The target was a response regulator from Mucilaginibacter, possibly a single domain of the protein: MKNRILLIDDDKLTLSITSLILEKRGYVIKRHERVEGIYDAIEEFEPHLIILDARLPDGDGREVCRDIKLNTNLQHIQVIMCSGLMDIMESYNQQGPPDGVIPRPFDMDQFLNLIHNKLPLAA

The starting binder was a nanobody of 120 residues: EVQLAESGGGLVEPGGSLRLSCAASGRISSIRYMGWGRQAPGKQRELVATIFDEGITYYVDSVKGRFTISRDNAKNTVYLQMNSLKPEDTAVYYCNANAVLSDGNSSSSWGQGTQVTVSS

The two are predicted to dock like this:
Amino acid sequence: MKNRILLIDDDKLTLSITSLILEKRGYVIKRHERVEGIYDAIEEFEPHLIILDARLPDGDGREVCRDIKLNTNLQHIQVIMCSGLMDIMESYNQQGPPDGVIPRPFDMDQFLNLIHNKLPLAA
Amino acid sequence: EVQLAESGGGLVEPGGSLRLSCAASGRISSIRYMGWGRQAPGKQRELVATIFDEGITYYVDSVKGRFTISRDNAKNTVYLQMNSLKPEDTAVYYCNANAVLSDGNSSSSWGQGTQVTVSS
Repeated sequence: MKNRILLIDDDKLTLSITSLILEKRGYVIKRHERVEGIYDAIEEFEPHLIILDARLPDGDGREVCRDIKLNTNLQHIQVIMCSGLMDIMESYNQQGPPDGVIPRPFDMDQFLNLIHNKLPLAA
Repeated sequence: EVQLAESGGGLVEPGGSLRLSCAASGRISSIRYMGWGRQAPGKQRELVATIFDEGITYYVDSVKGRFTISRDNAKNTVYLQMNSLKPEDTAVYYCNANAVLSDGNSSSSWGQGTQVTVSS
């Protein structure tokens, strides 16, 4: 069983490049571009990990992170915030903080290591 | 609350090096990040370098390749190795940290600052 990663970011080029790299590493990827529809995507895809940008066209991804981590039905999902430095630092000051963060721009090796460490489940 | 103790600032010639240290203390359960900001006279404080839990690093563009952030987890201490220093690096350098305390609360702190002066 392959680990499932939901990528939430409104930048289509970033999504395409990141998806290709992660798929080459054996992950199953679903893309999503806004706050609207996230919970339907979670229900349908059942991700093990969500990689989430703070700045989405219709809302704040940090609030989505908070709501997931405070929801007893969803809090098992690992959430990594991937955003500008200040946005990710501020996400640690909220209730329901992320399980990990990676600032943009990021080192690809650091990014892949963080993902691997958050998904210790056997393949 | 987290207390931060900075050291290592000073006066140095252009092209020289300095190493800053910052030790975090208090009732700390874990550290989410430690790092450095700087403030030059008449300017806003800017973030310079940060090291997150799991070793992920960030650098502002103006210092990439010249500054290196590192951490000693056993001592809750962060270091900033500053090489090839330029006059525009002159600033007060502040340590910052975000930690989970033993009571489960988060604490975000800045240090008192250490002066770095680069002049010919």

The site combined helical target residues, including Leu85, Ile88, Met89, Tyr92, Asn93, Gln110 and Leu114, with a strand running from Gly100 to Pro103. The nanobody met it mainly through CDR2, with help from CDR1, CDR3 and framework Leu47. Numbering is sequential along each chain and follows no antibody scheme.

All structures were computed, and every effect on binding reflects a prediction model's assessment of the interface, not a measurement. Each variant was made from, and compared with, the best design so far, called the parent.

## Variant 1: Arg32Lys and Phe52Asn

Arg32 in CDR1 lay against target Tyr92 and hydrogen-bonded to its backbone. Phe52 in CDR2 touched target Leu85, Ile88, Tyr92, Val101 and Pro103. With both replaced, the nanobody was predicted to bind far more weakly and could not be placed reliably. Small, polar asparagine probably suited that hydrophobic patch poorly, although either mutation could have been responsible.

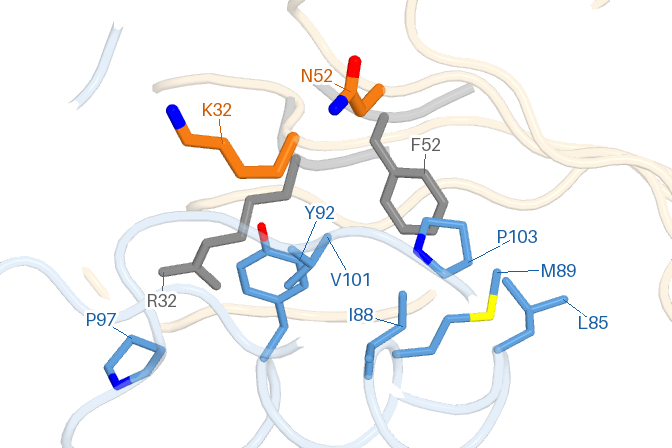
Arg32Lys and Phe52Asn laid onto the parent's pose near target Leu85, Tyr92 and Val101, with old side chains gray, new ones orange and target residues blue. These views use one predicted model apiece and draw its polar contacts as dashes; the text goes by what most predictions agree on, which may be fewer bonds.

## Variant 2: Thr57Ala

Thr57 in CDR2 formed a hydrogen bond with target Gln110. The mutation was expected to reduce affinity. Alanine made no lasting contact, and the salt bridge from binder Glu54 to target Lys118 also disappeared. The threonine hydroxyl may have helped anchor the loop.

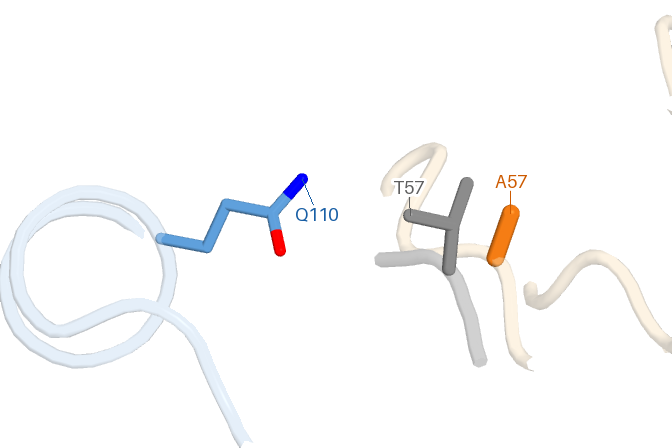
Thr57Ala beside target Gln110.

## Variant 3: Gly55Thr

Gly55 in CDR2 only grazed target Gln110. This variant ranked higher and became the parent. Threonine scarcely reached Gln110 either, but binder Phe52 gained contact with target Met89. The benefit may have been indirect, since replacing glycine restricts a loop's flexibility.

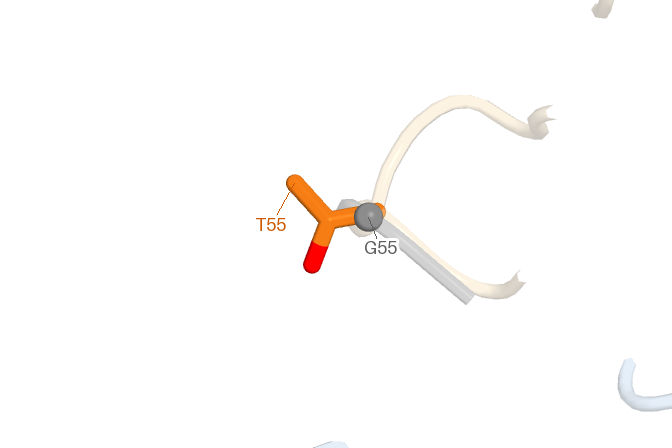
Gly55Thr, with no target residue close enough to be drawn.

## Variant 4: Tyr33Pro and Glu54Ser

Tyr33 in CDR1 rested on target Met89 and Tyr92, while Glu54 in CDR2 touched target Leu114 and paired with Lys118. By the model, the variant was much less likely to bind, and its position was uncertain. Losing the ring, losing the charge or constraining the backbone with proline could each have contributed.

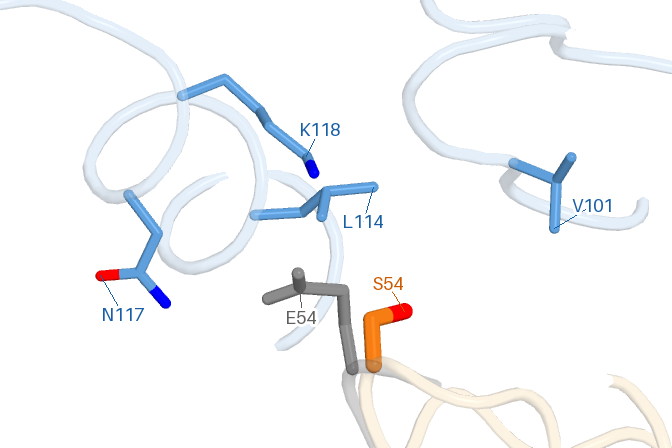
Glu54Ser near target Leu114 and Lys118.

## Variant 5: Phe52Leu

In the parent, Phe52 contacted target Leu85, Ile88, Met89, Tyr92, Val101 and Pro103. The leucine variant was predicted to bind more weakly. It no longer reached Met89 or Tyr92, and the Glu54 salt bridge was lost, although binder Asp53 gained hydrogen bonds to target Tyr92 and the Val101 backbone. Leucine was hydrophobic but apparently too small to cover the patch.

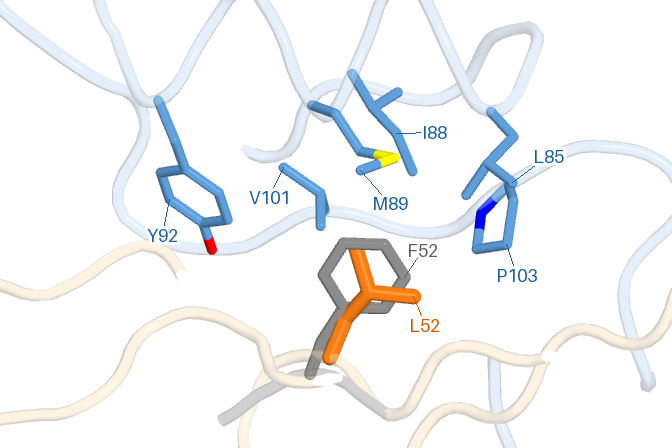
Phe52Leu among target Leu85, Ile88, Met89, Tyr92, Val101 and Pro103.

## Variant 6: Arg32Val and Phe52Leu

These mutations replaced two binder residues that both touched target Tyr92. Together they were predicted to impair binding severely, leaving no dependable model of the complex. The drop exceeded that for Phe52Leu alone, suggesting that Arg32Val added a cost.

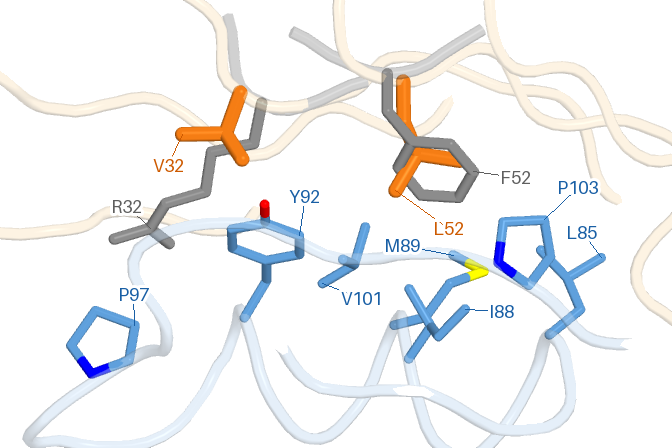
Arg32Val and Phe52Leu near target Ile88, Tyr92 and Pro97.

## Variant 7: Ile56Pro and Tyr58Ile

Within CDR2, Ile56 lay against target Ile102, Gln110 and Leu114, and Tyr58 against target Leu85. The variant ranked far lower, with no convincing binding geometry. Proline may have distorted the loop, or isoleucine may have fallen short of the tyrosine's reach; the effects could not be separated.

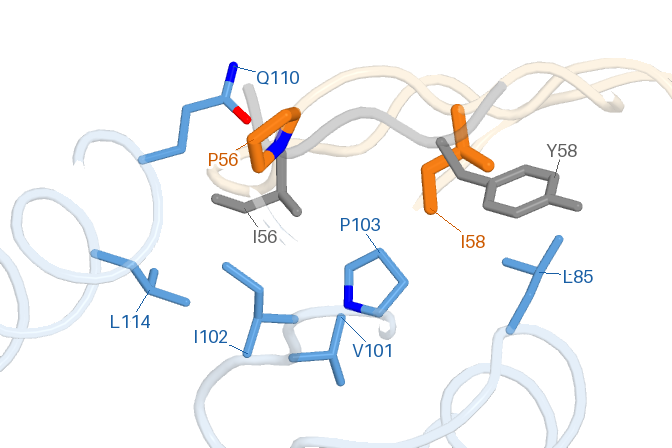
Ile56Pro and Tyr58Ile near target Leu85, Ile102, Gln110 and Leu114.

## Variant 8: Thr50Val and Tyr58Glu

Thr50 in CDR2 just brushed target Met89, and Tyr58 covered target Leu85. The pair was expected to reduce affinity sharply, and the model settled on no clear pose. Valine is close to threonine in size, so a charge beside Leu85 was the likelier, though unproven, cause.

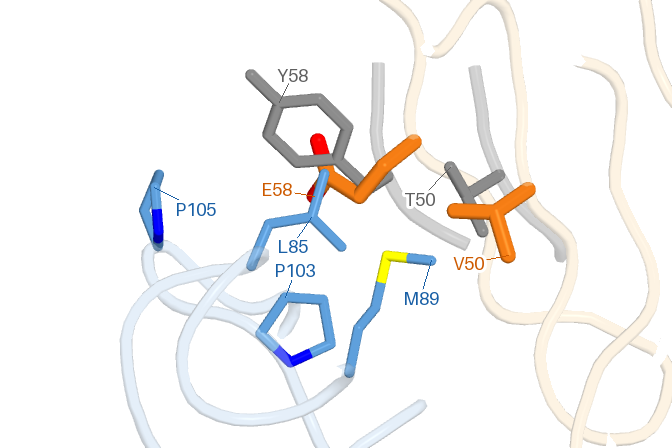
Thr50Val and Tyr58Glu near target Leu85, Met89 and Pro103.

## Variant 9: Thr55Lys

Thr55 had only marginal contact with target Gln110. Predicted binding was essentially unchanged, and the parent was kept. Lysine made equally little contact, so the position probably had room for a long, charged side chain.

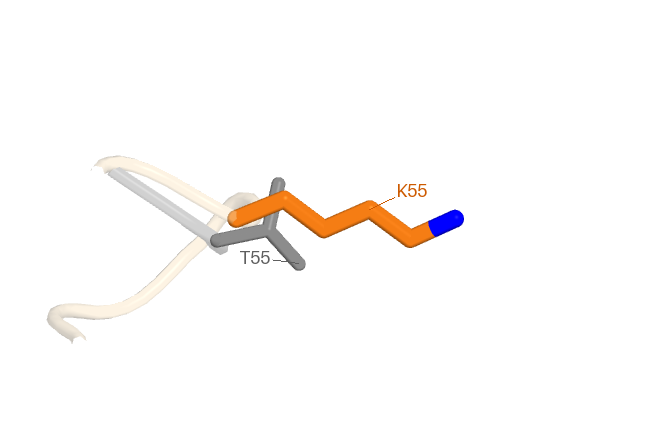
Thr55Lys, with no target residue near enough to appear.

## Variant 10: Phe52Arg

This mutation replaced the ring lying among target Leu85, Ile88, Val101 and their neighbors. The model judged binding far less likely and could not position the nanobody with confidence. Size alone was evidently insufficient, presumably because burying a charge in this nonpolar patch was costly.

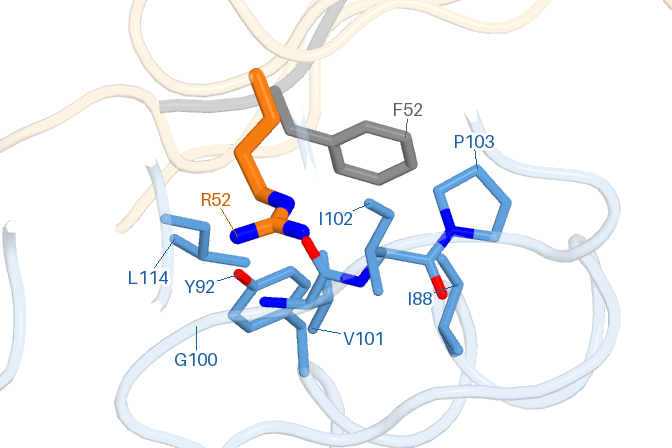
Phe52Arg laid onto the parent's pose near target Ile88, Tyr92, Val101 and Pro103.

## Variant 11: Arg32Leu

Arg32 still contacted both the side chain and the backbone of target Tyr92. With leucine there, the nanobody was predicted to bind much more weakly. Leucine touched Tyr92 but made no hydrogen bond, and the Glu54 salt bridge vanished. A new hydrogen bond from the binder's Thr55 backbone to target Gln110 did not compensate. Aliphatic contact alone seemed inadequate at position 32.

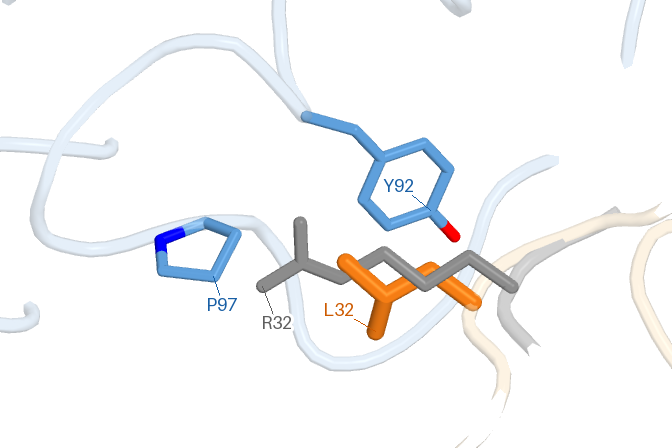
Arg32Leu beside target Tyr92 and Pro97.

## Variant 12: Thr50Tyr

Thr50 lay at the very edge of contact with target Met89. The mutation was expected to enhance affinity and was carried forward. Tyrosine pressed against Met89, and the Thr55 backbone hydrogen-bonded to target Gln110. Some contacts were lost: binder Leu47 with Met89, Phe52 with Tyr92, and Glu54 with Leu114. The ring probably filled space that threonine had left open, and methionine often pairs well with aromatic groups.

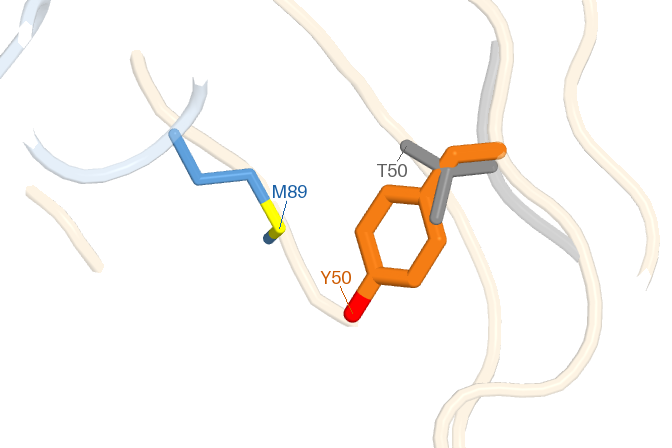
Thr50Tyr beside target Met89.

## Variant 13: Thr55Ile

Thr55 now bonded to target Gln110 through its backbone. The variant ranked about level with the parent and was not adopted. Isoleucine kept that bond and added contacts with target Gln110 and Asn117, while binder Leu47 regained Met89. The similar results for threonine, lysine and isoleucine suggested that side-chain identity mattered little once glycine was gone.

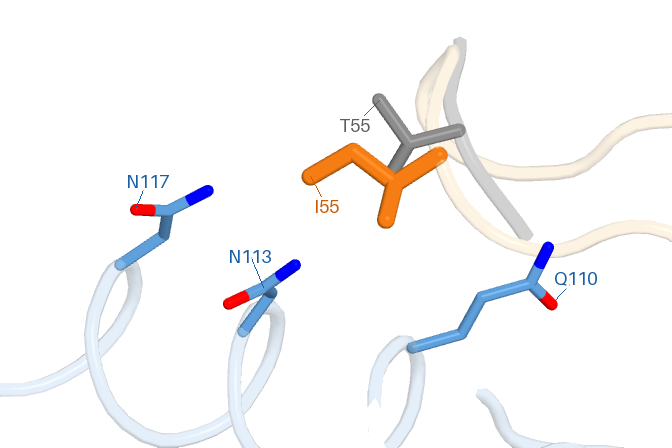
Thr55Ile near target Gln110, Asn113 and Asn117.

## Variant 14: Arg32Val

In this parent, Arg32 touched target Pro97 as well as Tyr92 and its backbone. Valine was predicted to impair binding greatly. It retained only the side-chain contact with Tyr92, and binder Phe52 lost target Met89 as Leu47 regained it. Like leucine, valine seemed a poor substitute for arginine's flat, polar end group.

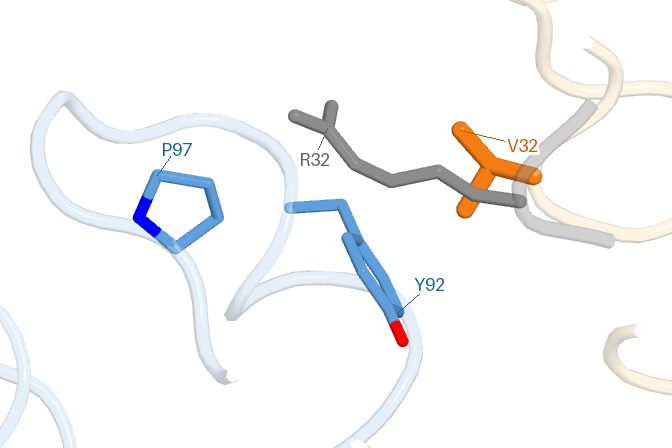
Arg32Val beside target Tyr92 and Pro97.

## Variant 15: Arg32His and Ser106Pro

Arg32 spanned target Tyr92 and Pro97, while Ser106 in CDR3 only skimmed Tyr92. The double mutant was predicted to bind more tightly and became the parent. His32 kept both side-chain contacts without the hydrogen bond, which was therefore dispensable in this combination. Pro106 rested on target Asn93; elsewhere, binder Leu47 regained Met89 and Tyr58 lost Pro103. Histidine may have supplied another flat, polar group, and proline may have stiffened CDR3, but neither was tested alone.

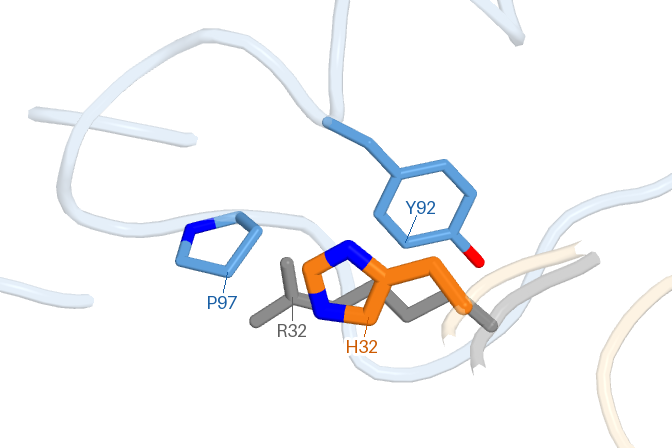
Arg32His beside target Tyr92 and Pro97.

## Variant 16: Tyr50Trp and Tyr58Lys

Tyr50 lay against target Met89, and Tyr58 against target Leu85. This variant ranked far below the parent. Trp50 still touched Met89, but binder Leu47 no longer did. Lys58 left Leu85 for target Pro103 and hydrogen-bonded to the backbone of Arg104 and Pro105. Uncovering Leu85, crowding by tryptophan, or both may have outweighed the new bonds.

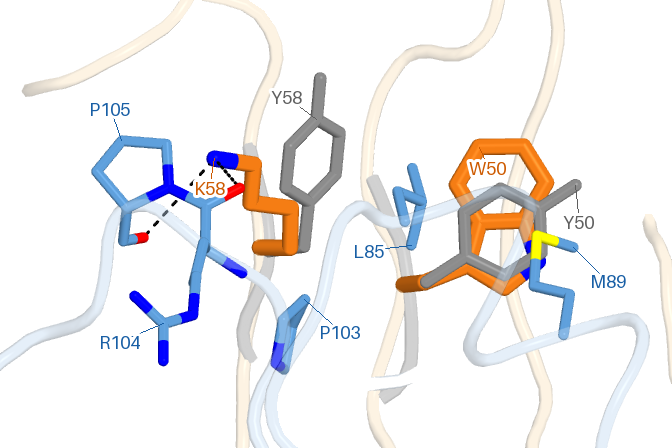
Tyr50Trp and Tyr58Lys near target Leu85, Met89, Pro103, Arg104 and Pro105.

## What the target favored

Variant 15 was the best design, carrying Arg32His, Thr50Tyr, Gly55Thr and Ser106Pro. It ranked far above the starting nanobody and had a confidently predicted interface.

Its sequence was: EVQLAESGGGLVEPGGSLRLSCAASGRISSIHYMGWGRQAPGKQRELVAYIFDETITYYVDSVKGRFTISRDNAKNTVYLQMNSLKPEDTAVYYCNANAVLSDGNPSSSWGQGTQVTVSS

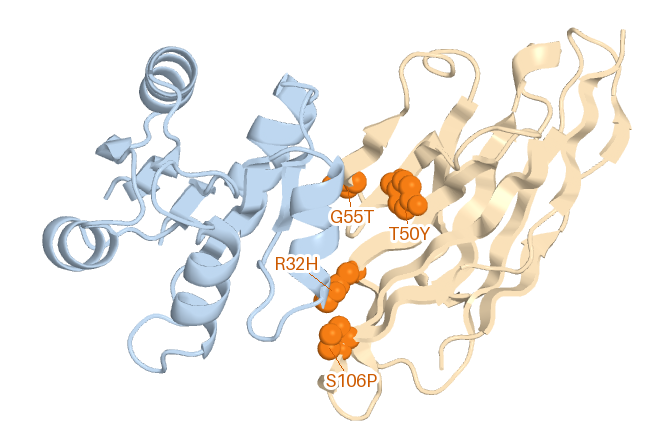
The final complex, with the target pale blue, the nanobody pale orange and side chains that differ from the start as orange spheres.

The predictions favored an aromatic center: phenylalanine at binder position 52 on the hydrophobic patch formed by target Leu85, Ile88, Met89, Val101 and Pro103, and tyrosine at 50 against Met89. Binder Tyr33, Leu47, Ile56 and Tyr58 extended this nonpolar cover, though none was mutated alone.

Around that center, the model preferred threonine at binder position 57 to hydrogen-bond with target Gln110, and a flat, polar group at 32 against target Tyr92 and Pro97, either arginine or histidine accompanied by Pro106. Binder Asn98 and Pro106 met target Asn93. Position 55 accepted varied side chains, with threonine preferred to glycine.

The predictions argued against a smaller or charged residue at 52, leucine or valine at 32, and alanine at 57. More tentatively, since the evidence came from double mutants, they also disfavored proline at 33 or 56 and replacing Tyr58.